The target is an acyl carrier protein from Acetobacteraceae, and the binder is a nanobody. Both chains are numbered sequentially from their first residue.

Target sequence: MRLVQENISPAEKGEILSDLAQLFRDVFDDQEIVLGPETTADDIVGWDSMSQVRLAVEIEHRFGVKIKSARMEKLRSVRGILELIGGRSTMVPV
Starting nanobody sequence: EVKLVESGGGLVQPGGSLRLSCAASGSISSFFYMGWYRQTPGKQRDLVADISVGWPDTYGDSVKGRFTISRDNTKNTVYLQMNSLKPEDTAVYYCYGLLSPENGYWGQGTQVTVSS

Co-folded model of the target and the binder:
Amino acid sequence: MRLVQENISPAEKGEILSDLAQLFRDVFDDQEIVLGPETTADDIVGWDSMSQVRLAVEIEHRFGVKIKSARMEKLRSVRGILELIGGRSTMVPV
Amino acid sequence: EVKLVESGGGLVQPGGSLRLSCAASGSISSFFYMGWYRQTPGKQRDLVADISVGWPDTYGDSVKGRFTISRDNTKNTVYLQMNSLKPEDTAVYYCYGLLSPENGYWGQGTQVTVSS
């Protein structure tokens, strides 16, 4: 099931973005982190394999999604993460 | 200072078309979200259409099939193409943009009037 037809208010979308920013701050132990649409792993001090695994777990729990191995690269950018959250059970075209 | 500027509103006959534009002033990066809302006197602002980073475009039920939202990423400008306009589409149309999780901005609004 996709979320393609839901009318989500700006406040609801903002809440999701705020939650994601706080997850980053918690995982990377840096309350100064600010996310933008173009933020990637290269912009985050302390990004390593352990923090990436923790971030994946927190995203799955907070947003109710499952991140399959084939989609793990999407975690390396804010845009990719938002696609994972918004698509929840997305079928990827081949 | 971030500022959203709407343009393209006006008076049009039923069945006509208009194209609204919303541009961010100044030098800013991409918004997470940009959308169009509309308001008639005595009612709340209703979602017309939006476009988000990573999420599908959303349309209000009364405009599906008639309106199309689009975005020029190089100009941080969002367009609303409005076709087959009806008198009930008469409203003030507002642009909204979410620059960061905590910073959302509204434009000043542009009047669209659909009348014979």
């Amino acid at each position: 099931m996709r979320l393609v037809q839901e009318n989500i208010s700006p406040a609801e979308k903002g809440e999701i973005l705020s939650d994601l920013a706080q997850l980053f701050r918690d995982v990377f132990d840096d309350q100064e982190i600010v996310l933008g649409p173009e933020t990637t792993a290269d912009d985050i001090v302390g990004w390593d394999s352990m923090s990436q695994v923790r971030l994946a777990v927190e995203i799955e729990h907070r947003f109710g999604v499952k991140i399959k191995s084939a989609r793990m690269e999407k975690l390396r950018s804010v845009r990719g993460i938002l696609e994972l959250i918004g698509g929840r059970s997305t079928m990827v075209p081949v | 200072e971030v500022k959203l500027v709407e343009s393209g509103g006006g008076l049009v006959q039923p069945g006509g078309s208009l194209r609204l534009s919303c541009a961010a002033s100044g030098s800013i990066s991409s918004f997470f979200y940009m959308g169009w809302y509309r308001q008639t006197p005595g009612k709340q602002r209703d979602l017309v259409a939006d476009i988000s980073v990573g999420w599908p475009d959303t349309y209000g039920d009364s405009v599906k099939g008639r309106f199309t939202i689009s975005r020029d990423n190089t100009k941080n400008t969002v367009y609303l193409q409005m076709n087959s306009l009806k008198p009930e589409d008469t409203a003030v149309y507002y642009c909204y943009g979410l620059l960061s999780p905590e910073n959302g901005y509204w434009g000043q609004g542009t009047q669209v009037t659909v009348s014979s």

Structures and changes in binding alike are computed, by models that predict each interface and judge it; nothing here is measured.

## Step 1: Y33F, V53I, L98N and L99S

This step combines four mutations in the nanobody: Y33F in CDR1, V53I in CDR2, and L98N and L99S in CDR3. The predicted affinity for the target is higher than that of the starting design, and all four are carried forward. Tyr33 lies against Pro10 and Lys13 of the target; Phe33 keeps both contacts and adds Gly14 and Leu17. Ile53 retains Arg79 and Leu82 but gives up Pro37. Leu98 only grazes the target, Leu99 has no steady contact with it, and their polar replacements have none. The broader contact of Phe33 with target Leu17 may help, but the four mutations are not separated here.

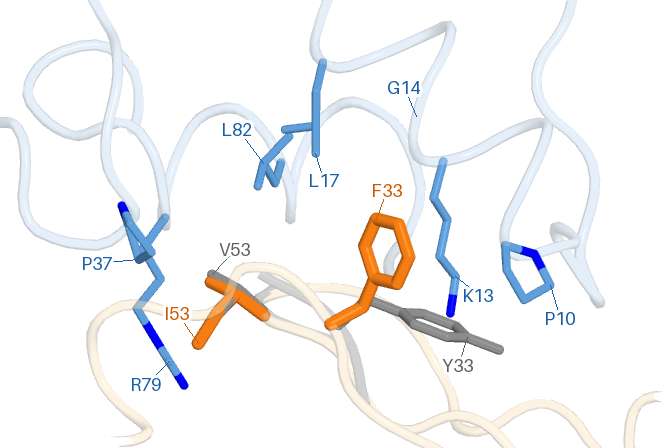
Y33F and V53I beside target residues Pro10, Lys13, Gly14, Leu17, Pro37, Arg79 and Leu82, with the old side chains gray, the new ones orange and the target blue. In every panel, a dashed line is a polar contact in that particular model; the discussion ignores those that don't recur across predictions.

## Step 2: S100N

The single mutation S100N replaces one polar CDR3 residue with a larger one. The variant is annotated, by prediction, as affinity-lowering, so the parent sequence stands. Neither Ser100 nor Asn100 makes a steady contact with the target, and no other contact is seen to change. The contacts therefore leave the result unexplained.

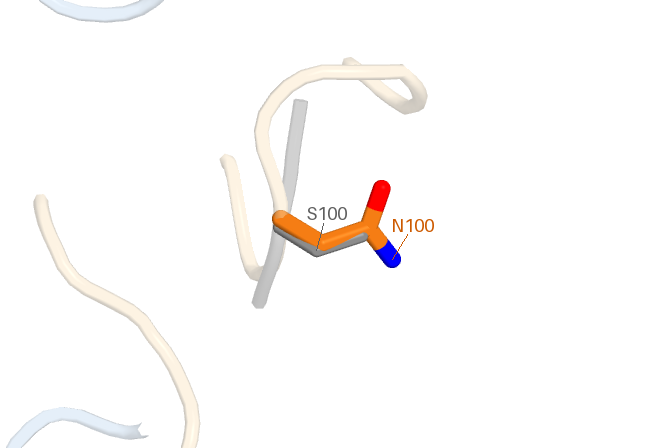
S100N in CDR3, with no target residue close enough to be drawn.

## Step 3: D50W, S52H, W55I and P101A

Three mutations fall in CDR2 (D50W, S52H and W55I) and one in CDR3 (P101A). Predicted engagement of the target wanes sharply, and the parent sequence is retained. In the parent, Asp50 forms a salt bridge with target Lys13, and Ser52 hydrogen-bonds to the same lysine. Trp55 covers Ile8, Lys13, Ile16, Leu82 and Gly86 and hydrogen-bonds to the backbone of Leu82, while Pro101 rests on Leu17 and Ser18. The variant has no reliably predicted placement, so its new contacts cannot be read. Losing the negative charge opposite Lys13 is one plausible cause, though the four mutations cannot be told apart.

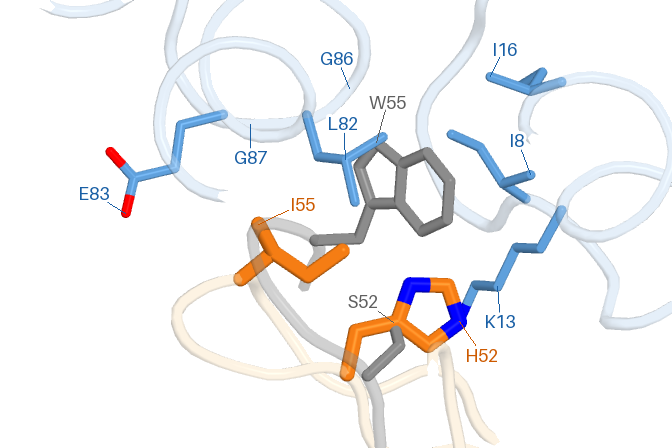
W55I and S52H laid onto the parent's pose, near target residues Ile8, Lys13, Ile16, Leu82, Glu83, Gly86 and Gly87.

## Step 4: D50G

Here D50G alone removes the side chain of the CDR2 aspartate. The predicted effect on affinity is strongly detrimental, and the parent sequence remains in place. Asp50 pairs its negative charge with the positive charge of target Lys13. Glycine has no side chain with which to do so, and the model no longer places the variant with confidence. The loss of this charge pair is the likely reason.

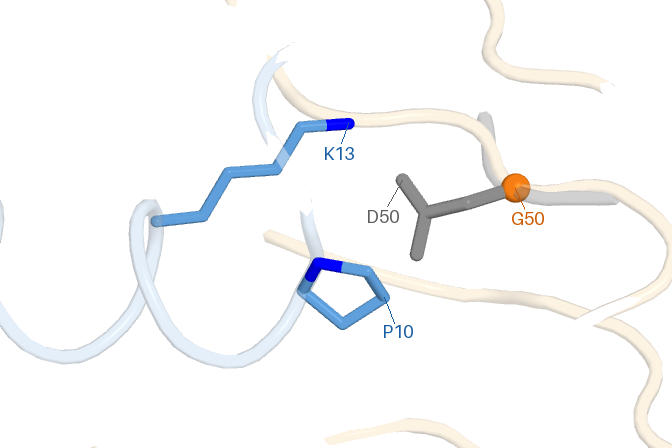
D50G laid onto the parent's pose, near target residues Pro10 and Lys13.

## Step 5: I53L

I53L exchanges one CDR2 aliphatic side chain for another of the same size but different branching. By prediction, the mutation appears to compromise binding, and the parent sequence is kept. Ile53 contacts target residues Arg79 and Leu82; Leu53 keeps both and also reaches Pro37. An added contact thus accompanies a poorer prediction, and the contact list does not explain why. Shape may matter at this position as well as hydrophobicity.

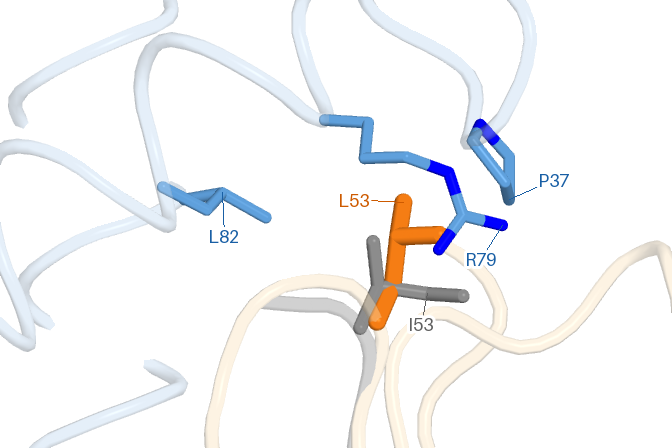
I53L beside target residues Pro37, Arg79 and Leu82.

## Step 6: S30R

S30R places a long, positively charged side chain in CDR1. The predicted affinity for the target is similar to that of the parent sequence, which is left unchanged. Ser30 makes only marginal contact with target Pro37, and Arg30 does no more. Proline offers no charge for the arginine to pair with, which fits the absence of a clear effect.

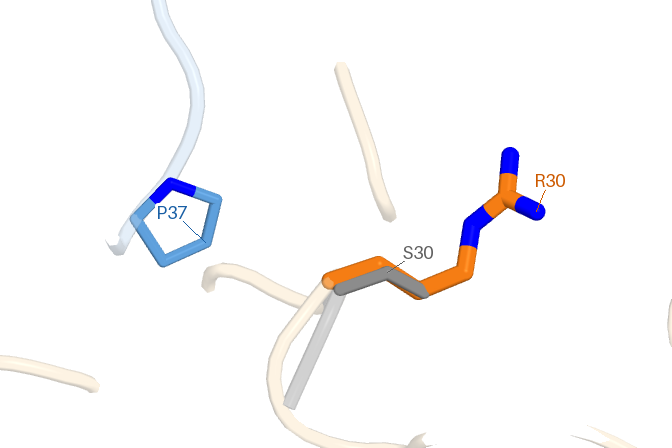
S30R beside target residue Pro37.

## Step 7: S30R and G104S

The CDR1 mutation S30R now appears together with G104S, near the end of CDR3. The pair is annotated, by prediction, as affinity-enhancing, and both mutations enter the parent sequence. Arg30 still only skims target Pro37, and position 104 has no steady contact with the target either before or after. Since S30R alone is close to neutral against the same parent, the gain seems to depend on Ser104, either by itself or in combination with Arg30. The contacts do not show how.

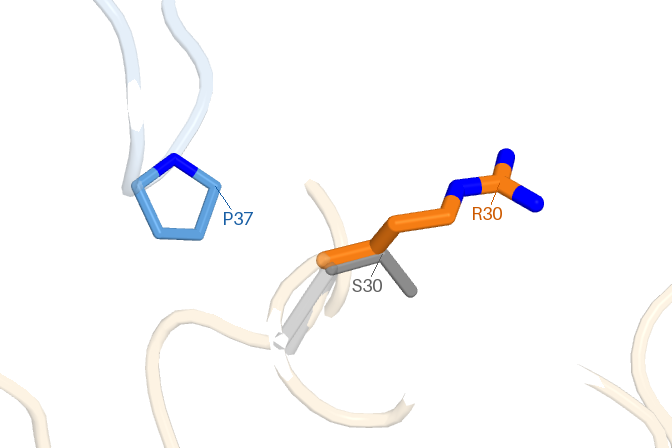
S30R, from the variant that also carries G104S, beside target residue Pro37.

## Step 8: W55S

W55S replaces the large CDR2 aromatic with a small polar residue. Predicted engagement of the target wanes sharply, and the parent sequence is retained. Trp55 covers target residues Lys13, Ile16, Leu82 and Gly86 and hydrogen-bonds to the backbone of Leu82. The variant yields no dependable placement. Serine is probably too small to replace the broad aromatic surface.

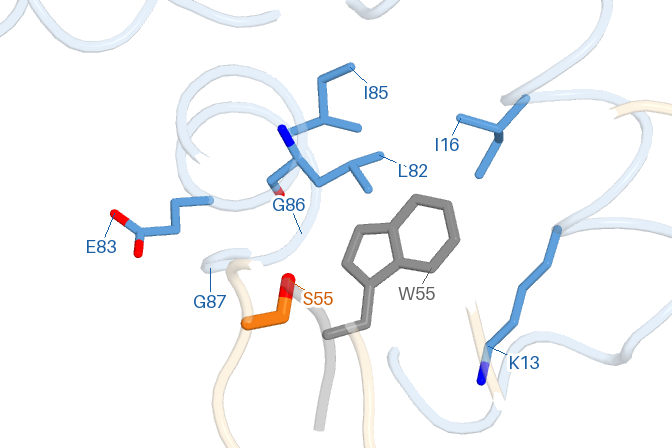
W55S near target residues Lys13, Ile16, Leu82, Glu83, Ile85, Gly86 and Gly87.

## Step 9: S29G, F32D, D50N and Y96K

This step joins S29G and F32D in CDR1 with D50N in CDR2 and Y96K in CDR3. The predicted effect on affinity is strongly detrimental, and none of the four is adopted. In the parent, Ser29 hydrogen-bonds to target Glu38, and Phe32 sits among Leu17, Leu35, Gly36, Pro37, Val78 and Leu82. Asp50 pairs with Lys13 and touches Pro10, which Tyr96 also contacts. The variant's interface is not predicted with confidence. A charged aspartate is a poor match for the largely hydrophobic surroundings of Phe32, but the share of each mutation stays unknown.

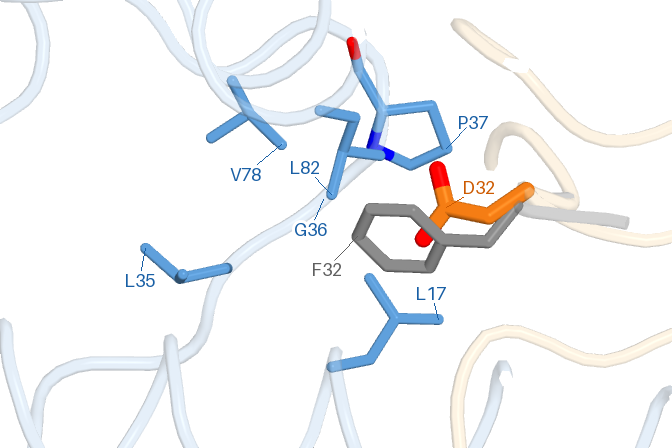
F32D laid onto the parent's pose, near target residues Leu17, Leu35, Gly36, Pro37, Val78 and Leu82.

## Step 10: R30S, M34I, I53V and S99L

Three of these mutations, R30S, I53V and S99L, restore residues of the starting design, and M34I in CDR1 is new. By prediction, the combination appears to compromise binding, and the parent sequence stands. Val53 keeps target residues Arg79 and Leu82 and regains Pro37. Ser99 grazes Leu35 and Pro37, whereas Leu99 has no steady contact. Position 30 still only brushes Pro37, position 34 does not touch the target, and the binder's Phe33 loses Gly14. These small shifts do not single out a cause.

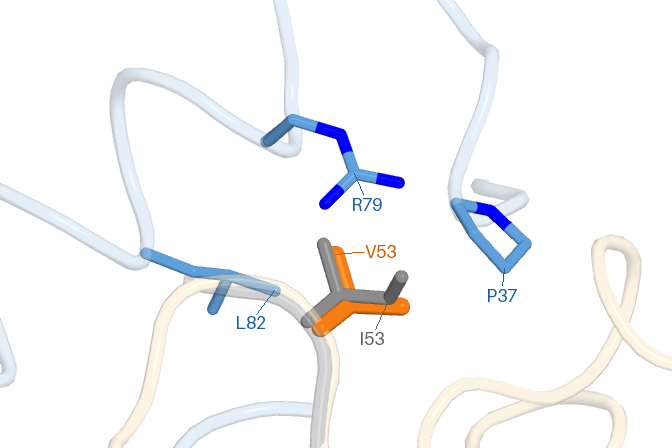
I53V beside target residues Pro37, Arg79 and Leu82.

## Step 11: I53W

I53W puts a bulky aromatic at the CDR2 position tried above with leucine and valine. The predicted affinity for the target is lower than that of the parent sequence, which is kept. Trp53 holds on to target Arg79 but loses Leu82. Nearby, the binder's Phe33 loses Gly14, and Ser52 loses its packing against Lys13. The tryptophan is perhaps too large for the space that isoleucine occupies.

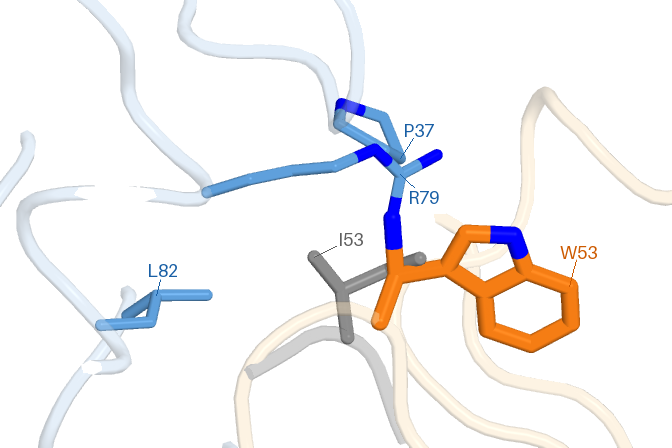
I53W beside target residues Pro37, Arg79 and Leu82.

## Step 12: W55G

W55G removes the CDR2 tryptophan side chain altogether. The variant is annotated, by prediction, as strongly affinity-lowering, and the parent sequence is retained. The contacts of Trp55 with target residues Lys13, Ile16, Leu82 and Gly86, and its hydrogen bond to the Leu82 backbone, all depend on a side chain that glycine lacks. The complex is no longer placed with confidence, probably for want of that aromatic surface.

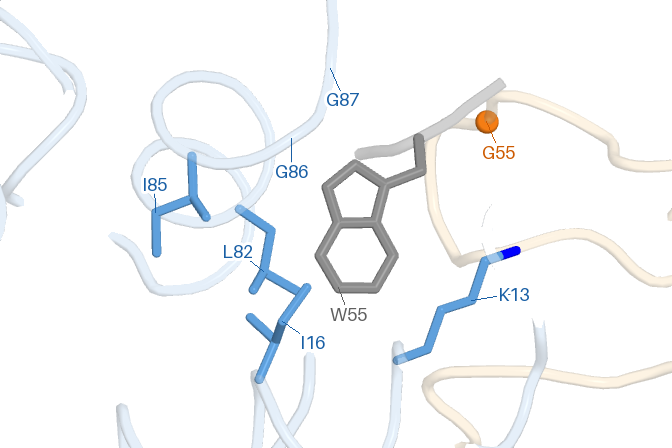
W55G laid onto the parent's pose, near target residues Lys13, Ile16, Leu82, Ile85, Gly86 and Gly87.

## Step 13: F33Y

F33Y returns the CDR1 residue to the tyrosine of the starting design. Predicted engagement of the target persists almost unchanged, and the parent sequence keeps Phe33. Tyr33 still contacts target residues Pro10, Lys13 and Leu17, losing only Gly14. Both side chains are aromatic and similar in size, which probably accounts for the small difference. It also weakens the case for Y33F as the main source of the gain in Step 1.

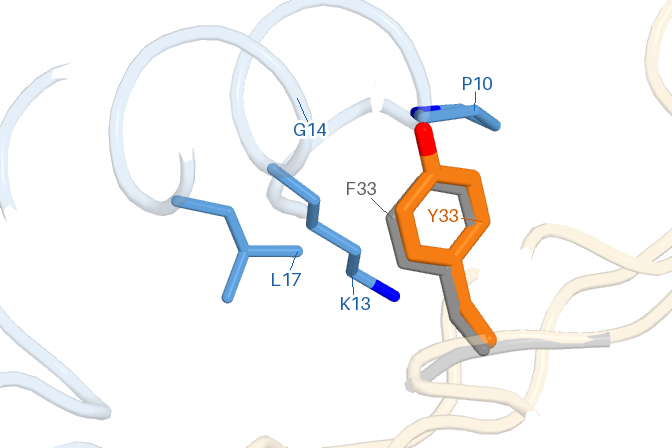
F33Y beside target residues Pro10, Lys13, Gly14 and Leu17.

## Step 14: R30S, I53V, S99L and S104G

All four mutations, R30S, I53V, S99L and S104G, restore residues of the starting design. The predicted effect on affinity is detrimental, and the parent sequence remains. Val53 keeps the contacts of Ile53 with target residues Arg79 and Leu82. Ser99 loses its marginal contact with Leu35 and Pro37 on becoming leucine, and position 104 touches nothing on the target in either form. The hydrogen bond from the binder's Ser29 to target Glu38 also disappears, which may contribute, but the mutations are not separated.

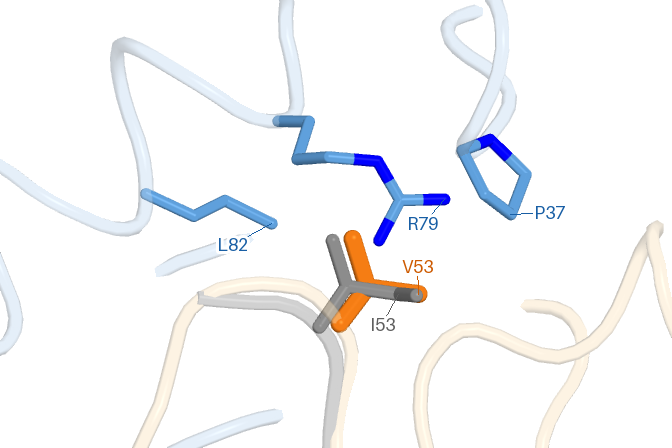
I53V, from the variant with four reversions, beside target residues Pro37, Arg79 and Leu82.

## Step 15: D50V

D50V exchanges the CDR2 aspartate for an uncharged, hydrophobic residue. By prediction, the mutation appears to compromise binding severely, and the parent sequence is kept. Asp50 forms a salt bridge with target Lys13 and packs against Pro10; Val50 makes only slight contact with either. Valine cannot balance the charge of the lysine, which is the likely reason.

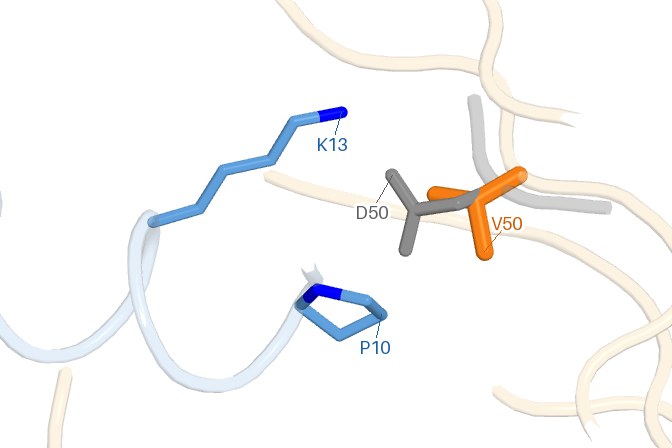
D50V beside target residues Pro10 and Lys13.

## Step 16: F31W

F31W enlarges an aromatic residue in CDR1. The predicted affinity for the target is far lower than that of the parent sequence, which is retained. Position 31 itself only brushes target Pro37, before and after. The changes lie around it: the binder's Ser29 loses its hydrogen bond to Glu38, Thr58 loses one to the backbone of Ile8, and Ile53 exchanges Leu82 for Pro37. The extra bulk may disturb neighboring contacts.

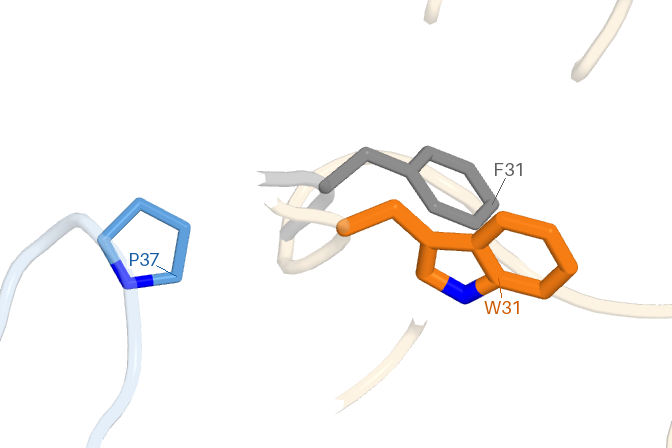
F31W beside target residue Pro37.

## Step 17: I53D and Y96M

I53D brings a negative charge into CDR2, and Y96M replaces a CDR3 aromatic with a flexible hydrophobic residue. The pair is annotated, by prediction, as strongly affinity-lowering, and neither mutation is adopted. Asp53 gains a salt bridge with target Arg79 but loses Leu82, while Met96 loses the contact of Tyr96 with Pro10. Packing by the binder's Phe33 on Gly14 and by Ser52 on Lys13 also goes. The new charge pair evidently does not offset the combined losses in the model, though the two mutations are not separated.

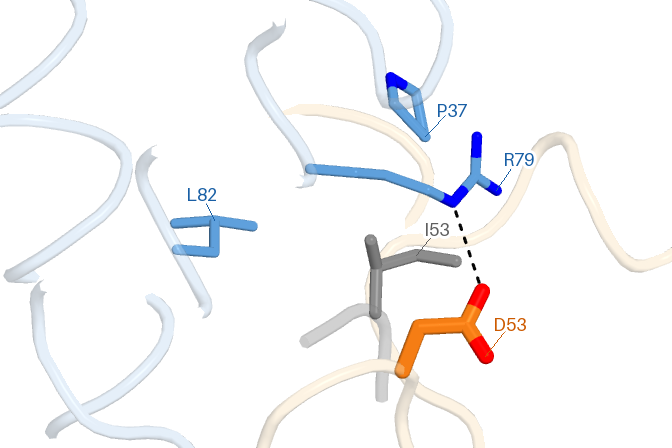
I53D beside target residues Pro37, Arg79 and Leu82.

## Step 18: S52N

S52N replaces a small polar CDR2 residue with a larger polar one. Predicted engagement of the target intensifies, and the mutation joins the parent sequence. Asn52 keeps the hydrogen bond to target Lys13, although the packing of Ser52 on that residue is lost. The whole pose shifts: the binder's Tyr96 gains a hydrogen bond to Lys13, and Asn98 gains one to the backbone of Pro10. Leu47 moves from Pro10 to Asn7, while Ser29 loses Glu38 and Phe33 loses Gly14. The added polar contacts around Lys13 may explain the improvement.

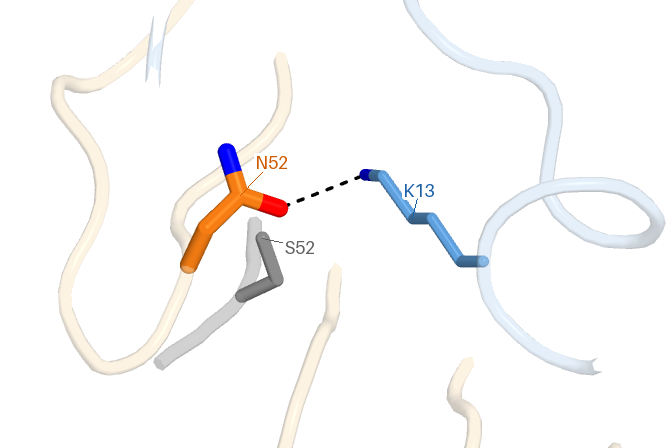
S52N beside target residue Lys13.

## The resulting design

The best design overall is the product of Step 18. It differs from the starting nanobody by S30R, Y33F, S52N, V53I, L98N, L99S and G104S, and its predicted affinity is far higher.

Final nanobody sequence: EVKLVESGGGLVQPGGSLRLSCAASGSISRFFFMGWYRQTPGKQRDLVADINIGWPDTYGDSVKGRFTISRDNTKNTVYLQMNSLKPEDTAVYYCYGNSSPENSYWGQGTQVTVSS

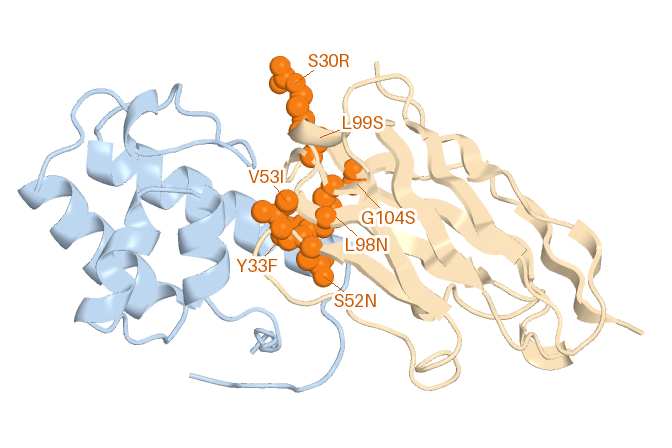
The whole final complex, with the target pale blue, the binder pale orange and the side chains that differ from the start shown as orange spheres.

## What this target wants from a binder

The predictions favor a negative charge facing target Lys13. Asp50 supplies it, and both single replacements, glycine and valine, are strongly unfavorable. Beside it, position 52 favors a polar side chain that hydrogen-bonds to Lys13, with asparagine preferred to serine.

Position 55 favors tryptophan, which covers Lys13, Ile16, Leu82 and Gly86; serine and glycine each fail badly in the model. Position 53 favors isoleucine. Leucine and tryptophan are each predicted to be worse, while valine and aspartate fare poorly only in company with other mutations. Position 33 accepts phenylalanine or tyrosine almost equally.

Phe32 and Pro101 fill hydrophobic parts of the interface, and Tyr96 contacts Pro10 and, in the final design, Lys13. Keeping them seems prudent, but their replacements are tested only in combinations.

Residues with little or no target contact also deserve care. F31W and S100N are both predicted to be harmful, and Ser104 seems to help, at least alongside Arg30. The predictions thus advise against removing the charge at position 50, shrinking Trp55 or adding bulk at position 31, and they caution that a contact gained, as with I53L, need not mean stronger binding.